The target is 4-carboxymuconolactone decarboxylase.

Target sequence: MNDDERRERGMATRRAVLGDAHVQRAEARRNAFNGEFQDFITRYAWGDLWQRDGVDRRTRSFITLSMLLALGRDDEFVLHVRAALNNGLTRDEIREVLMHAAVYCGVPAANHAFKLAQDVFDGLDAER

Starting minibinder sequence: SLEEEMMRLKMEALDFLEKEGTEESKRKFFRVLRKFRSGEISLETFVRFLRYFLYVQKHPDRY

Predicted starting complex, target first:
Amino acid sequence: MNDDERRERGMATRRAVLGDAHVQRAEARRNAFNGEFQDFITRYAWGDLWQRDGVDRRTRSFITLSMLLALGRDDEFVLHVRAALNNGLTRDEIREVLMHAAVYCGVPAANHAFKLAQDVFDGLDAER
Amino acid sequence: SLEEEMMRLKMEALDFLEKEGTEESKRKFFRVLRKFRSGEISLETFVRFLRYFLYVQKHPDRY
Repeated sequence: MNDDERRERGMATRRAVLGDAHVQRAEARRNAFNGEFQDFITRYAWGDLWQRDGVDRRTRSFITLSMLLALGRDDEFVLHVRAALNNGLTRDEIREVLMHAAVYCGVPAANHAFKLAQDVFDGLDAER
Repeated sequence: SLEEEMMRLKMEALDFLEKEGTEESKRKFFRVLRKFRSGEISLETFVRFLRYFLYVQKHPDRY
């Protein structure tokens, strides 16, 4: 697979996982400084890593949520709670990630992640 | 207080919408505001929406 094919496939996966609206906003903010980095992410995160069949897309969401909450990446965690729902995770399954994190990342980090996830769920419900 | 937080977040969201709002983001915000004003959703739920809305709208370059 060449770089153009990888980018096209990556963009399709990125839209499927993160949502068209998110990707449209990100594309609207492209500029000369960030464009090559955005292409790199599209090719190699979305067109390569997320394409690997060693684990399924659902499992990749479980892993991603765990790492982001552990690193305190609040903005990315919120984005990936939405992405996890798009990948077919249930709210109960996301809760299991947070319960697991309480043991291995600590109660303060898990408690914070519970608050963020609640904001996402209630926000999505309010929008409907 | 929750009301003070709501007022602060609501003003921040309105300021953002005026400066950088899209038709879609405005539609979503005012739909939820109407639900809050009508009593369909609680103050707590509206505050949670405001936090979520600001996260999503202010940081569109995340992957």

All structures here are computed, and the effects on binding are estimates drawn from them, untested by experiment.

The first mutant puts arginine in place of Glu20, in the binder's first helix, and methionine in place of Tyr63, which ends its C-terminal loop. Glu20 forms a salt bridge with target Arg29, while Tyr63 lies against target Ile41 and hydrogen-bonds through its backbone to His80. With both changes, the binder is predicted to bind worse. It cannot be placed reliably on the target, and the effects of the two changes cannot be separated. The starting design remains the incumbent.

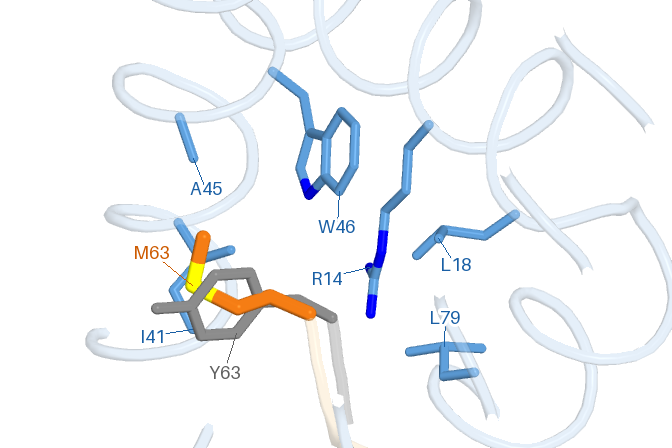
Methionine (orange) in place of Tyr63 (gray), with target residues including Leu18, Ile41 and Trp46 in blue. The close-ups each come from a single predicted structure, whose polar contacts are dashed; the text follows the consensus of the predictions, so the two can differ.

The next mutant has asparagine in place of both Gln57, in the third helix, and His59, in the loop. Gln57 grazes target Arg25, and His59 hydrogen-bonds to target Asp75. Once these changes are made, the binder is expected to hold the target more tightly. Asn57 rests against Arg25 and hydrogen-bonds to it through side chain and backbone, while Asn59 only brushes target His22 and Asp75 in this model. The bonds to Arg25 may explain the gain, though neither change is tested alone. This mutant becomes the incumbent.

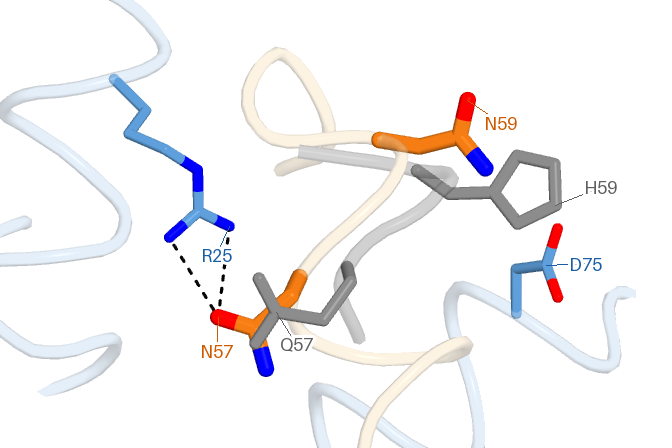
Asparagine in place of Gln57 and His59, with target Arg25 and Asp75.

In the loop, glutamate now goes in place of Pro60 and leucine in place of Asp61. Pro60 contacts target Arg25 and Arg29 and makes a backbone hydrogen bond to His22; Asp61 skims target Ala26 and Gln38. The pair makes for a worse predicted binder and is dropped. Glu60 gains a salt bridge to Arg29 and a backbone bond to Ala26, and Leu61 meets Gln38, but the His22 bond disappears. Proline's restraint on the loop may be worth more than the added contacts.

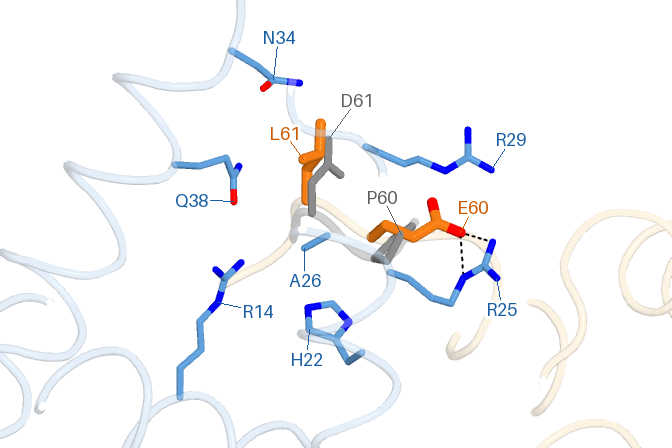
Glutamate in place of Pro60 and leucine in place of Asp61, with target His22, Arg25, Ala26, Arg29 and Gln38.

Glycine in place of Arg48 removes a third-helix side chain that lies along target Gln118 and Asp119 and pairs with Asp122. With glycine there, modeled binding is weaker, so the arginine stays. Gly48 scarcely reaches Asp119. The lost salt bridge and packing are the likely cost, and glycine may also loosen the helix.

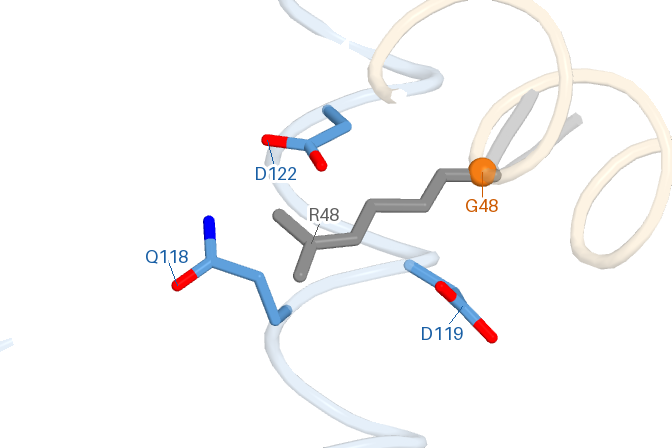
Glycine in place of Arg48, with target Gln118, Asp119 and Asp122.

Leucine in place of Pro60 alters only the loop residue touching target His22, Arg25 and Arg29. This mutant is predicted to bind more loosely and is set aside. Leu60 finds no lasting contact, again suggesting that proline's rigid ring holds the loop against the target.

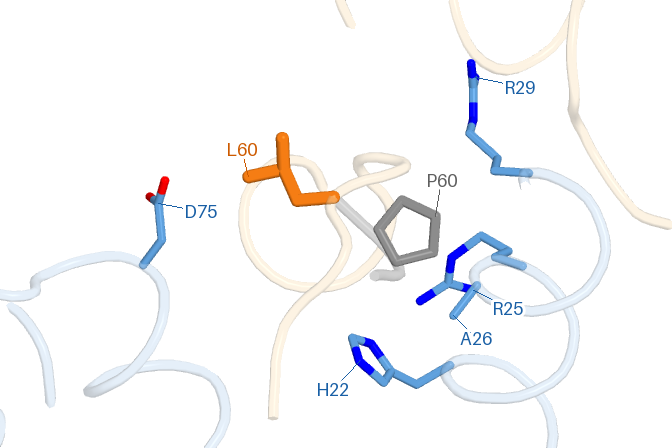
Leucine in place of Pro60, with target His22, Arg25 and Arg29.

Next comes arginine in place of Tyr55, a third-helix residue resting on target Asp75, Val78 and Leu116. The change makes for a far better binder in the prediction. Arg55 touches target Asp74 and Val78 and forms a salt bridge with Asp75. Nearby, binder Tyr52 gains a hydrogen bond to target Arg82 and contact with Asp119, while binder Val56 leaves Arg82. A positive charge probably suits the two adjacent aspartates better than an aromatic ring does. This mutant is the new incumbent.

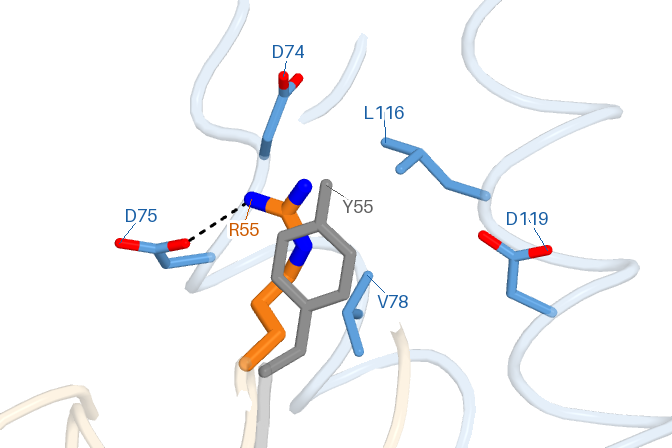
Arginine in place of Tyr55, with target Asp74, Asp75, Val78 and Leu116.

Methionine in place of Phe49 removes a third-helix ring that covers target Gly123 and Glu127. With methionine, the binder is expected to bind far worse, and the incumbent stands. Met49 touches target Asp122, Gly123 and Ala126. Neighboring contacts rearrange, and despite some gains, binder Tyr52 loses its hydrogen bond to target Arg82. A flat ring plausibly fits the helix surface over a glycine better than a flexible chain.

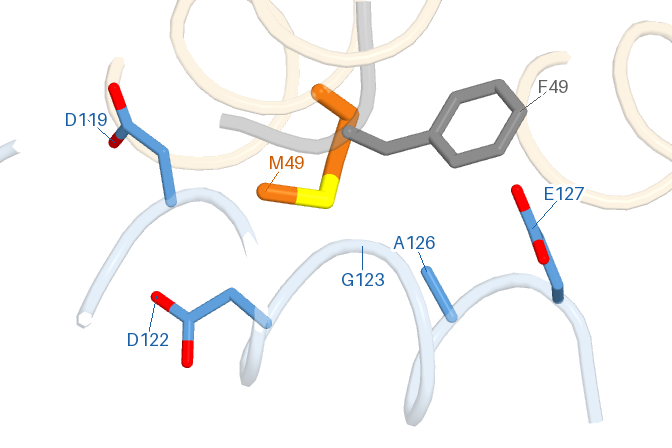
Methionine in place of Phe49, with target Asp122, Gly123, Ala126 and Glu127.

Lysine in place of Glu24 reverses a charge in the second helix, at a position in only glancing contact with target Ala21. Once the charge is reversed, computed binding is looser, so the glutamate is kept. Lys24 has no stable partner on the target, and binder Asn59 loses contact with target Asp75. These contacts offer no clear explanation.

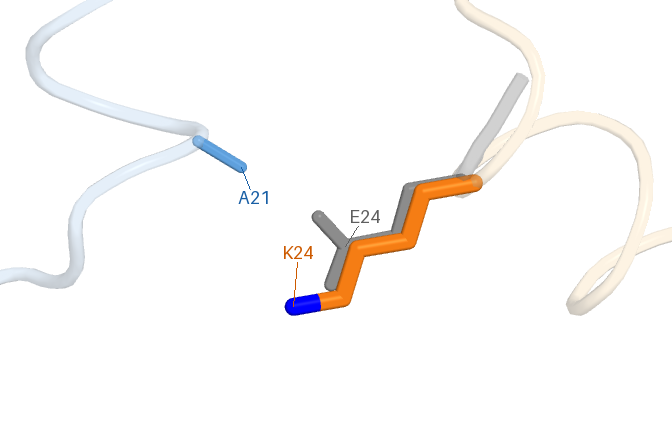
Lysine in place of Glu24, with target Ala21.

Alanine in place of Arg62 trims a loop residue that forms salt bridges with target Asp75 and Glu76 and a backbone hydrogen bond to His22. This makes for a better predicted binder, which becomes the incumbent. Ala62 keeps the backbone bond and still touches Glu76, but both salt bridges go. The contacts alone do not explain the gain; perhaps, with binder Arg55 already serving Asp75, a second arginine is superfluous or crowds it.

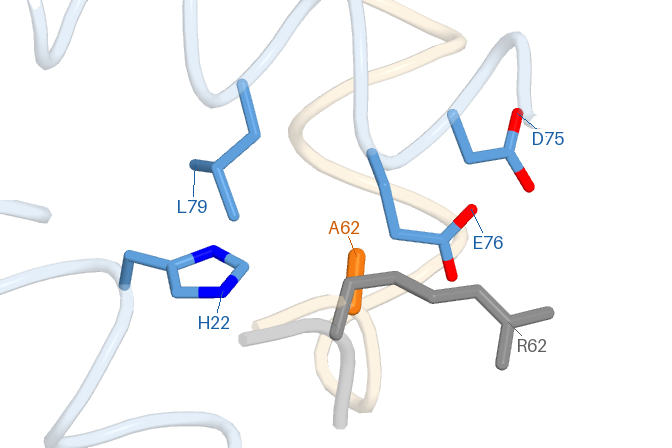
Alanine in place of Arg62, with target His22, Asp75 and Glu76.

Another mutant combines tyrosine in place of Arg51 with arginine in place of Tyr63. Arg51, in the third helix, pairs with target Asp119, and the terminal Tyr63 contacts target Ile41 and His80. With these changes, predicted binding is far worse, and neither is kept. No dependable bound arrangement emerges. Losing a salt bridge or bringing a charge beside nonpolar Ile41 could each contribute.

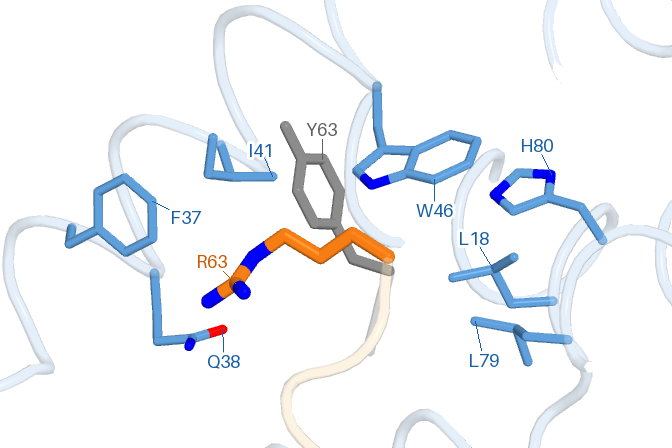
Arginine in place of Tyr63, with target Phe37, Ile41, Trp46 and His80.

Serine in place of Tyr52 shrinks a third-helix residue that touches target Val78, Asp119, Val120, Gly123 and Leu124 and hydrogen-bonds to Arg82. The mutant is modeled as binding far more loosely and is discarded. Ser52 reaches only Asp119 and Val120, and binder Lys28 now sits near the like charge of Arg82. Serine seems too small to span the two target helices that tyrosine bridges.

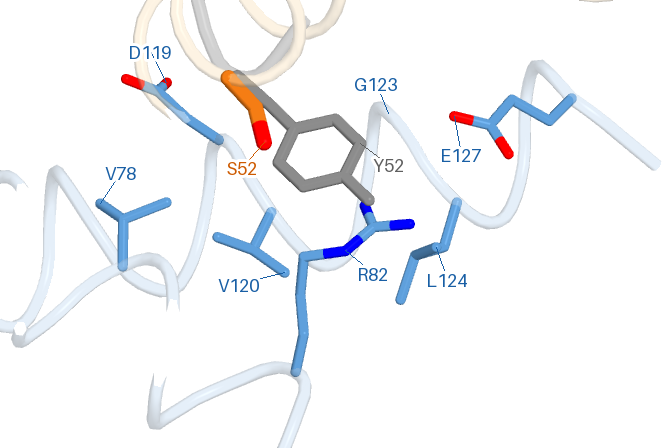
Serine in place of Tyr52, with target Val78, Arg82, Asp119 and Val120.

Tyrosine in place of Phe49 adds a hydroxyl to the ring lying over target Gly123 and Glu127. The addition makes for a worse binder by computation, so phenylalanine stays. Tyr49 touches the same residues, leaving the cause uncertain, though partly burying a polar group could carry a cost.

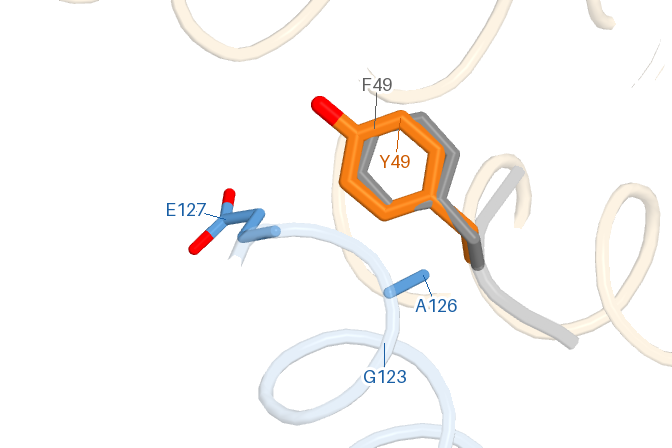
Tyrosine in place of Phe49, with target Gly123, Ala126 and Glu127.

Tryptophan now goes in place of both Tyr52 and Asp61. Tyr52 spans the target surface from Val78 and Arg82 to Leu124, whereas Asp61, in the loop, just brushes target Arg29 in the incumbent. With both tryptophans, the binder is predicted to bind far worse, and the incumbent holds. Trp52 reaches target Glu127 but loses Val78 and Arg82, Trp61 meets target Arg29 and Asn34, and binder Arg51 loses its salt bridge to target Asp119. The larger ring at 52 may displace the helix, although Trp61 could share the blame.

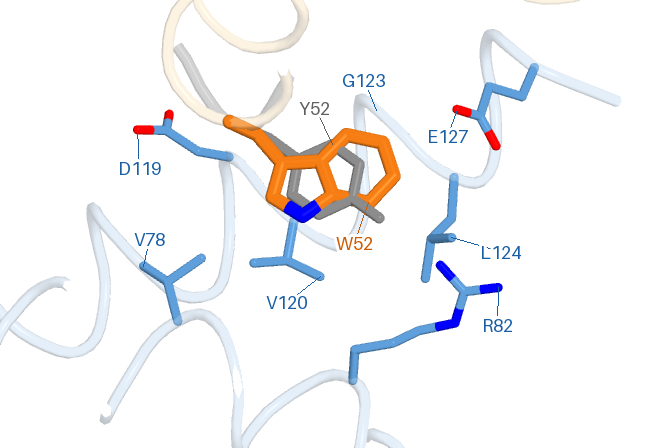
Tryptophan in place of Tyr52, with target Val78, Arg82, Asp119 and Glu127.

Tryptophan in place of Phe49 enlarges the ring on target Gly123 and Glu127. Once it is introduced, the expected binding is far looser, and the change is rejected. Trp49 adds contact with target Ala126 and a hydrogen bond to Glu127. However, binder Arg48 and Arg51 lose packing around target Asp119, even as Arg48 gains a salt bridge there, and binder Lys28 approaches target Arg82. The extra bulk probably disturbs the neighboring fit.

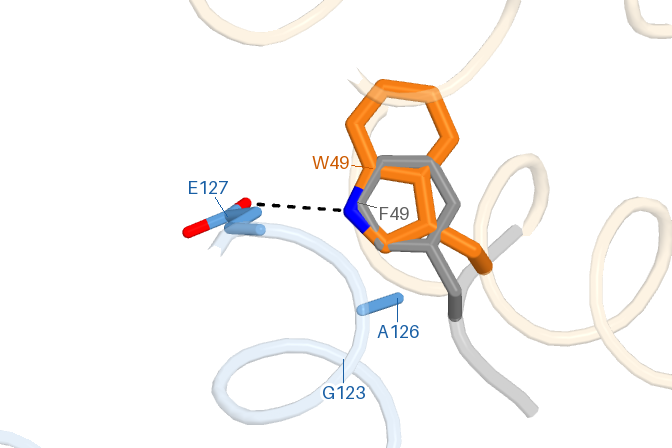
Tryptophan in place of Phe49, with target Gly123, Ala126 and Glu127.

Phenylalanine in place of Lys35 is next paired with tryptophan in place of Tyr52. Lys35, in the second helix, hydrogen-bonds to the target backbone at Ala126 and Arg128, while Tyr52 bonds to target Arg82. Together the changes make for a far worse predicted binder and are dropped. The model settles on no trustworthy complex. Phenylalanine's side chain cannot donate lysine's hydrogen bonds, and tryptophan may fit poorly, but their shares are unknown.

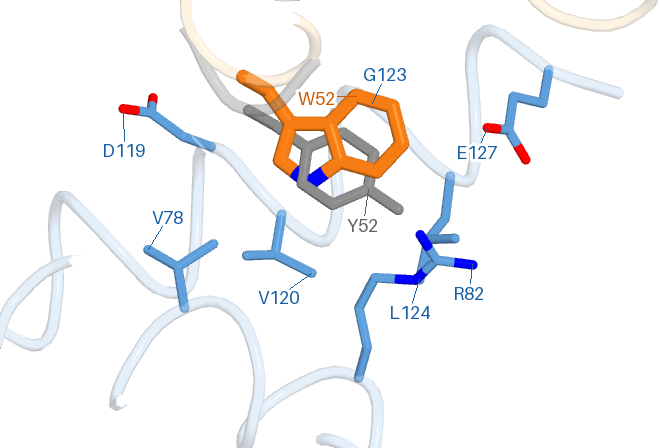
Tryptophan in place of Tyr52, with target Arg82, Val120, Gly123 and Leu124.

A related mutant has valine in place of Lys35 and histidine in place of Tyr52, altering the same links to the target's terminal backbone and Arg82. With this pair, computed binding is far worse, and the incumbent is unchanged. Again the binder's placement is uncertain. Both new side chains may simply fall short of the old partners.

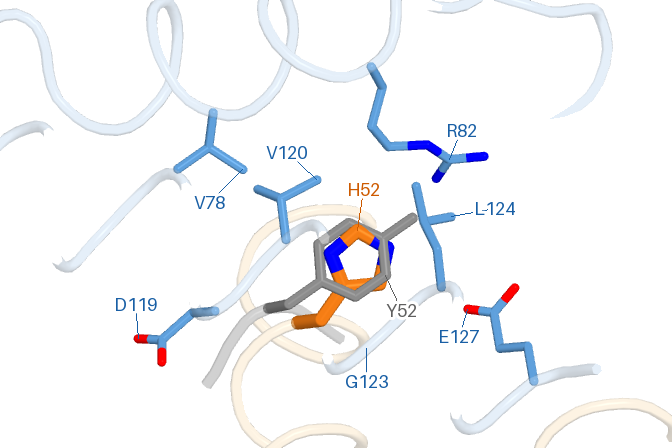
Histidine in place of Tyr52, with target Val78, Arg82, Val120 and Leu124.

Histidine in place of Tyr52 is also tried alone, replacing the ring that sits among target Val78, Arg82, Val120 and Leu124. The binder is then predicted to bind far more loosely, so tyrosine is retained. His52 touches target Arg82, Val120 and Gly123 but lacks the hydrogen bond and the reach to Val78, Asp119 and Leu124. Binder Asn57 also loses a hydrogen bond to target Arg25. An aromatic ring is apparently insufficient without tyrosine's length and hydroxyl.

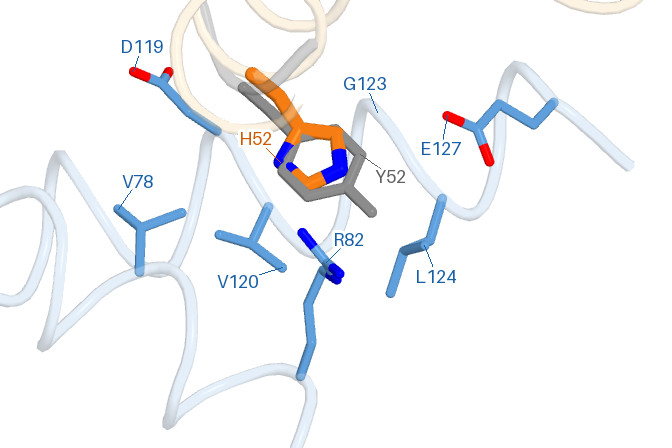
Histidine in place of Tyr52, with target Arg82, Val120 and Gly123.

The best design overall carries arginine in place of Tyr55, asparagine in place of Gln57 and His59, and alanine in place of Arg62. It is predicted to bind far better than the starting design, through a confidently modeled interface.

Final sequence: SLEEEMMRLKMEALDFLEKEGTEESKRKFFRVLRKFRSGEISLETFVRFLRYFLRVNKNPDAY

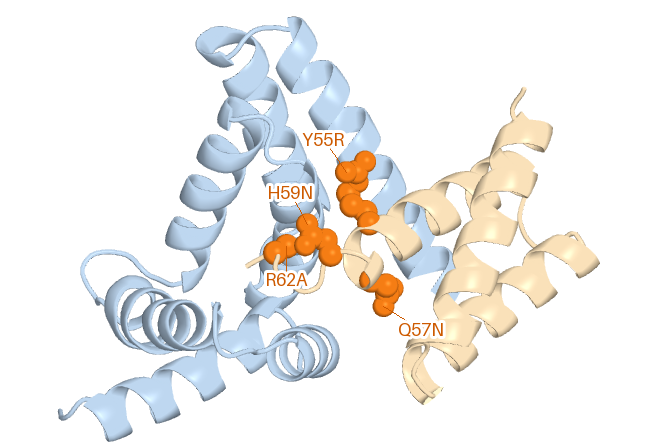
The whole final complex, with the target pale blue, the binder pale orange and the side chains that differ from the start as orange spheres.

The predictions favor a binder whose third helix presents two closely fitted aromatic residues: Tyr52, spanning target Val78, Val120 and Leu124 while bonding to Arg82, and Phe49, lying over target Gly123. They also favor arginines facing the target's aspartates, with binder Arg55 at Asp75 and Arg48 at Asp122. Binder Arg51 pairs with target Asp119 and binder Lys35 bonds to the target's terminal backbone, though neither is changed alone. Toward the binder's C-terminus, the models prefer asparagines at 57 and 59, tested together and bonded in the final complex to target Arg25 and Asp75, followed by proline at 60 and a small alanine at 62. Binder Tyr63 rests on target Ile41, with support only from double mutants.

The predictions disfavor smaller or bulkier replacements for Tyr52, a flexible, more polar or larger side chain at 49, glycine at 48, lysine at 24 and the loss of Pro60. An extra salt bridge or hydrogen bond does not ensure better predicted binding, particularly when the surrounding fit is disturbed.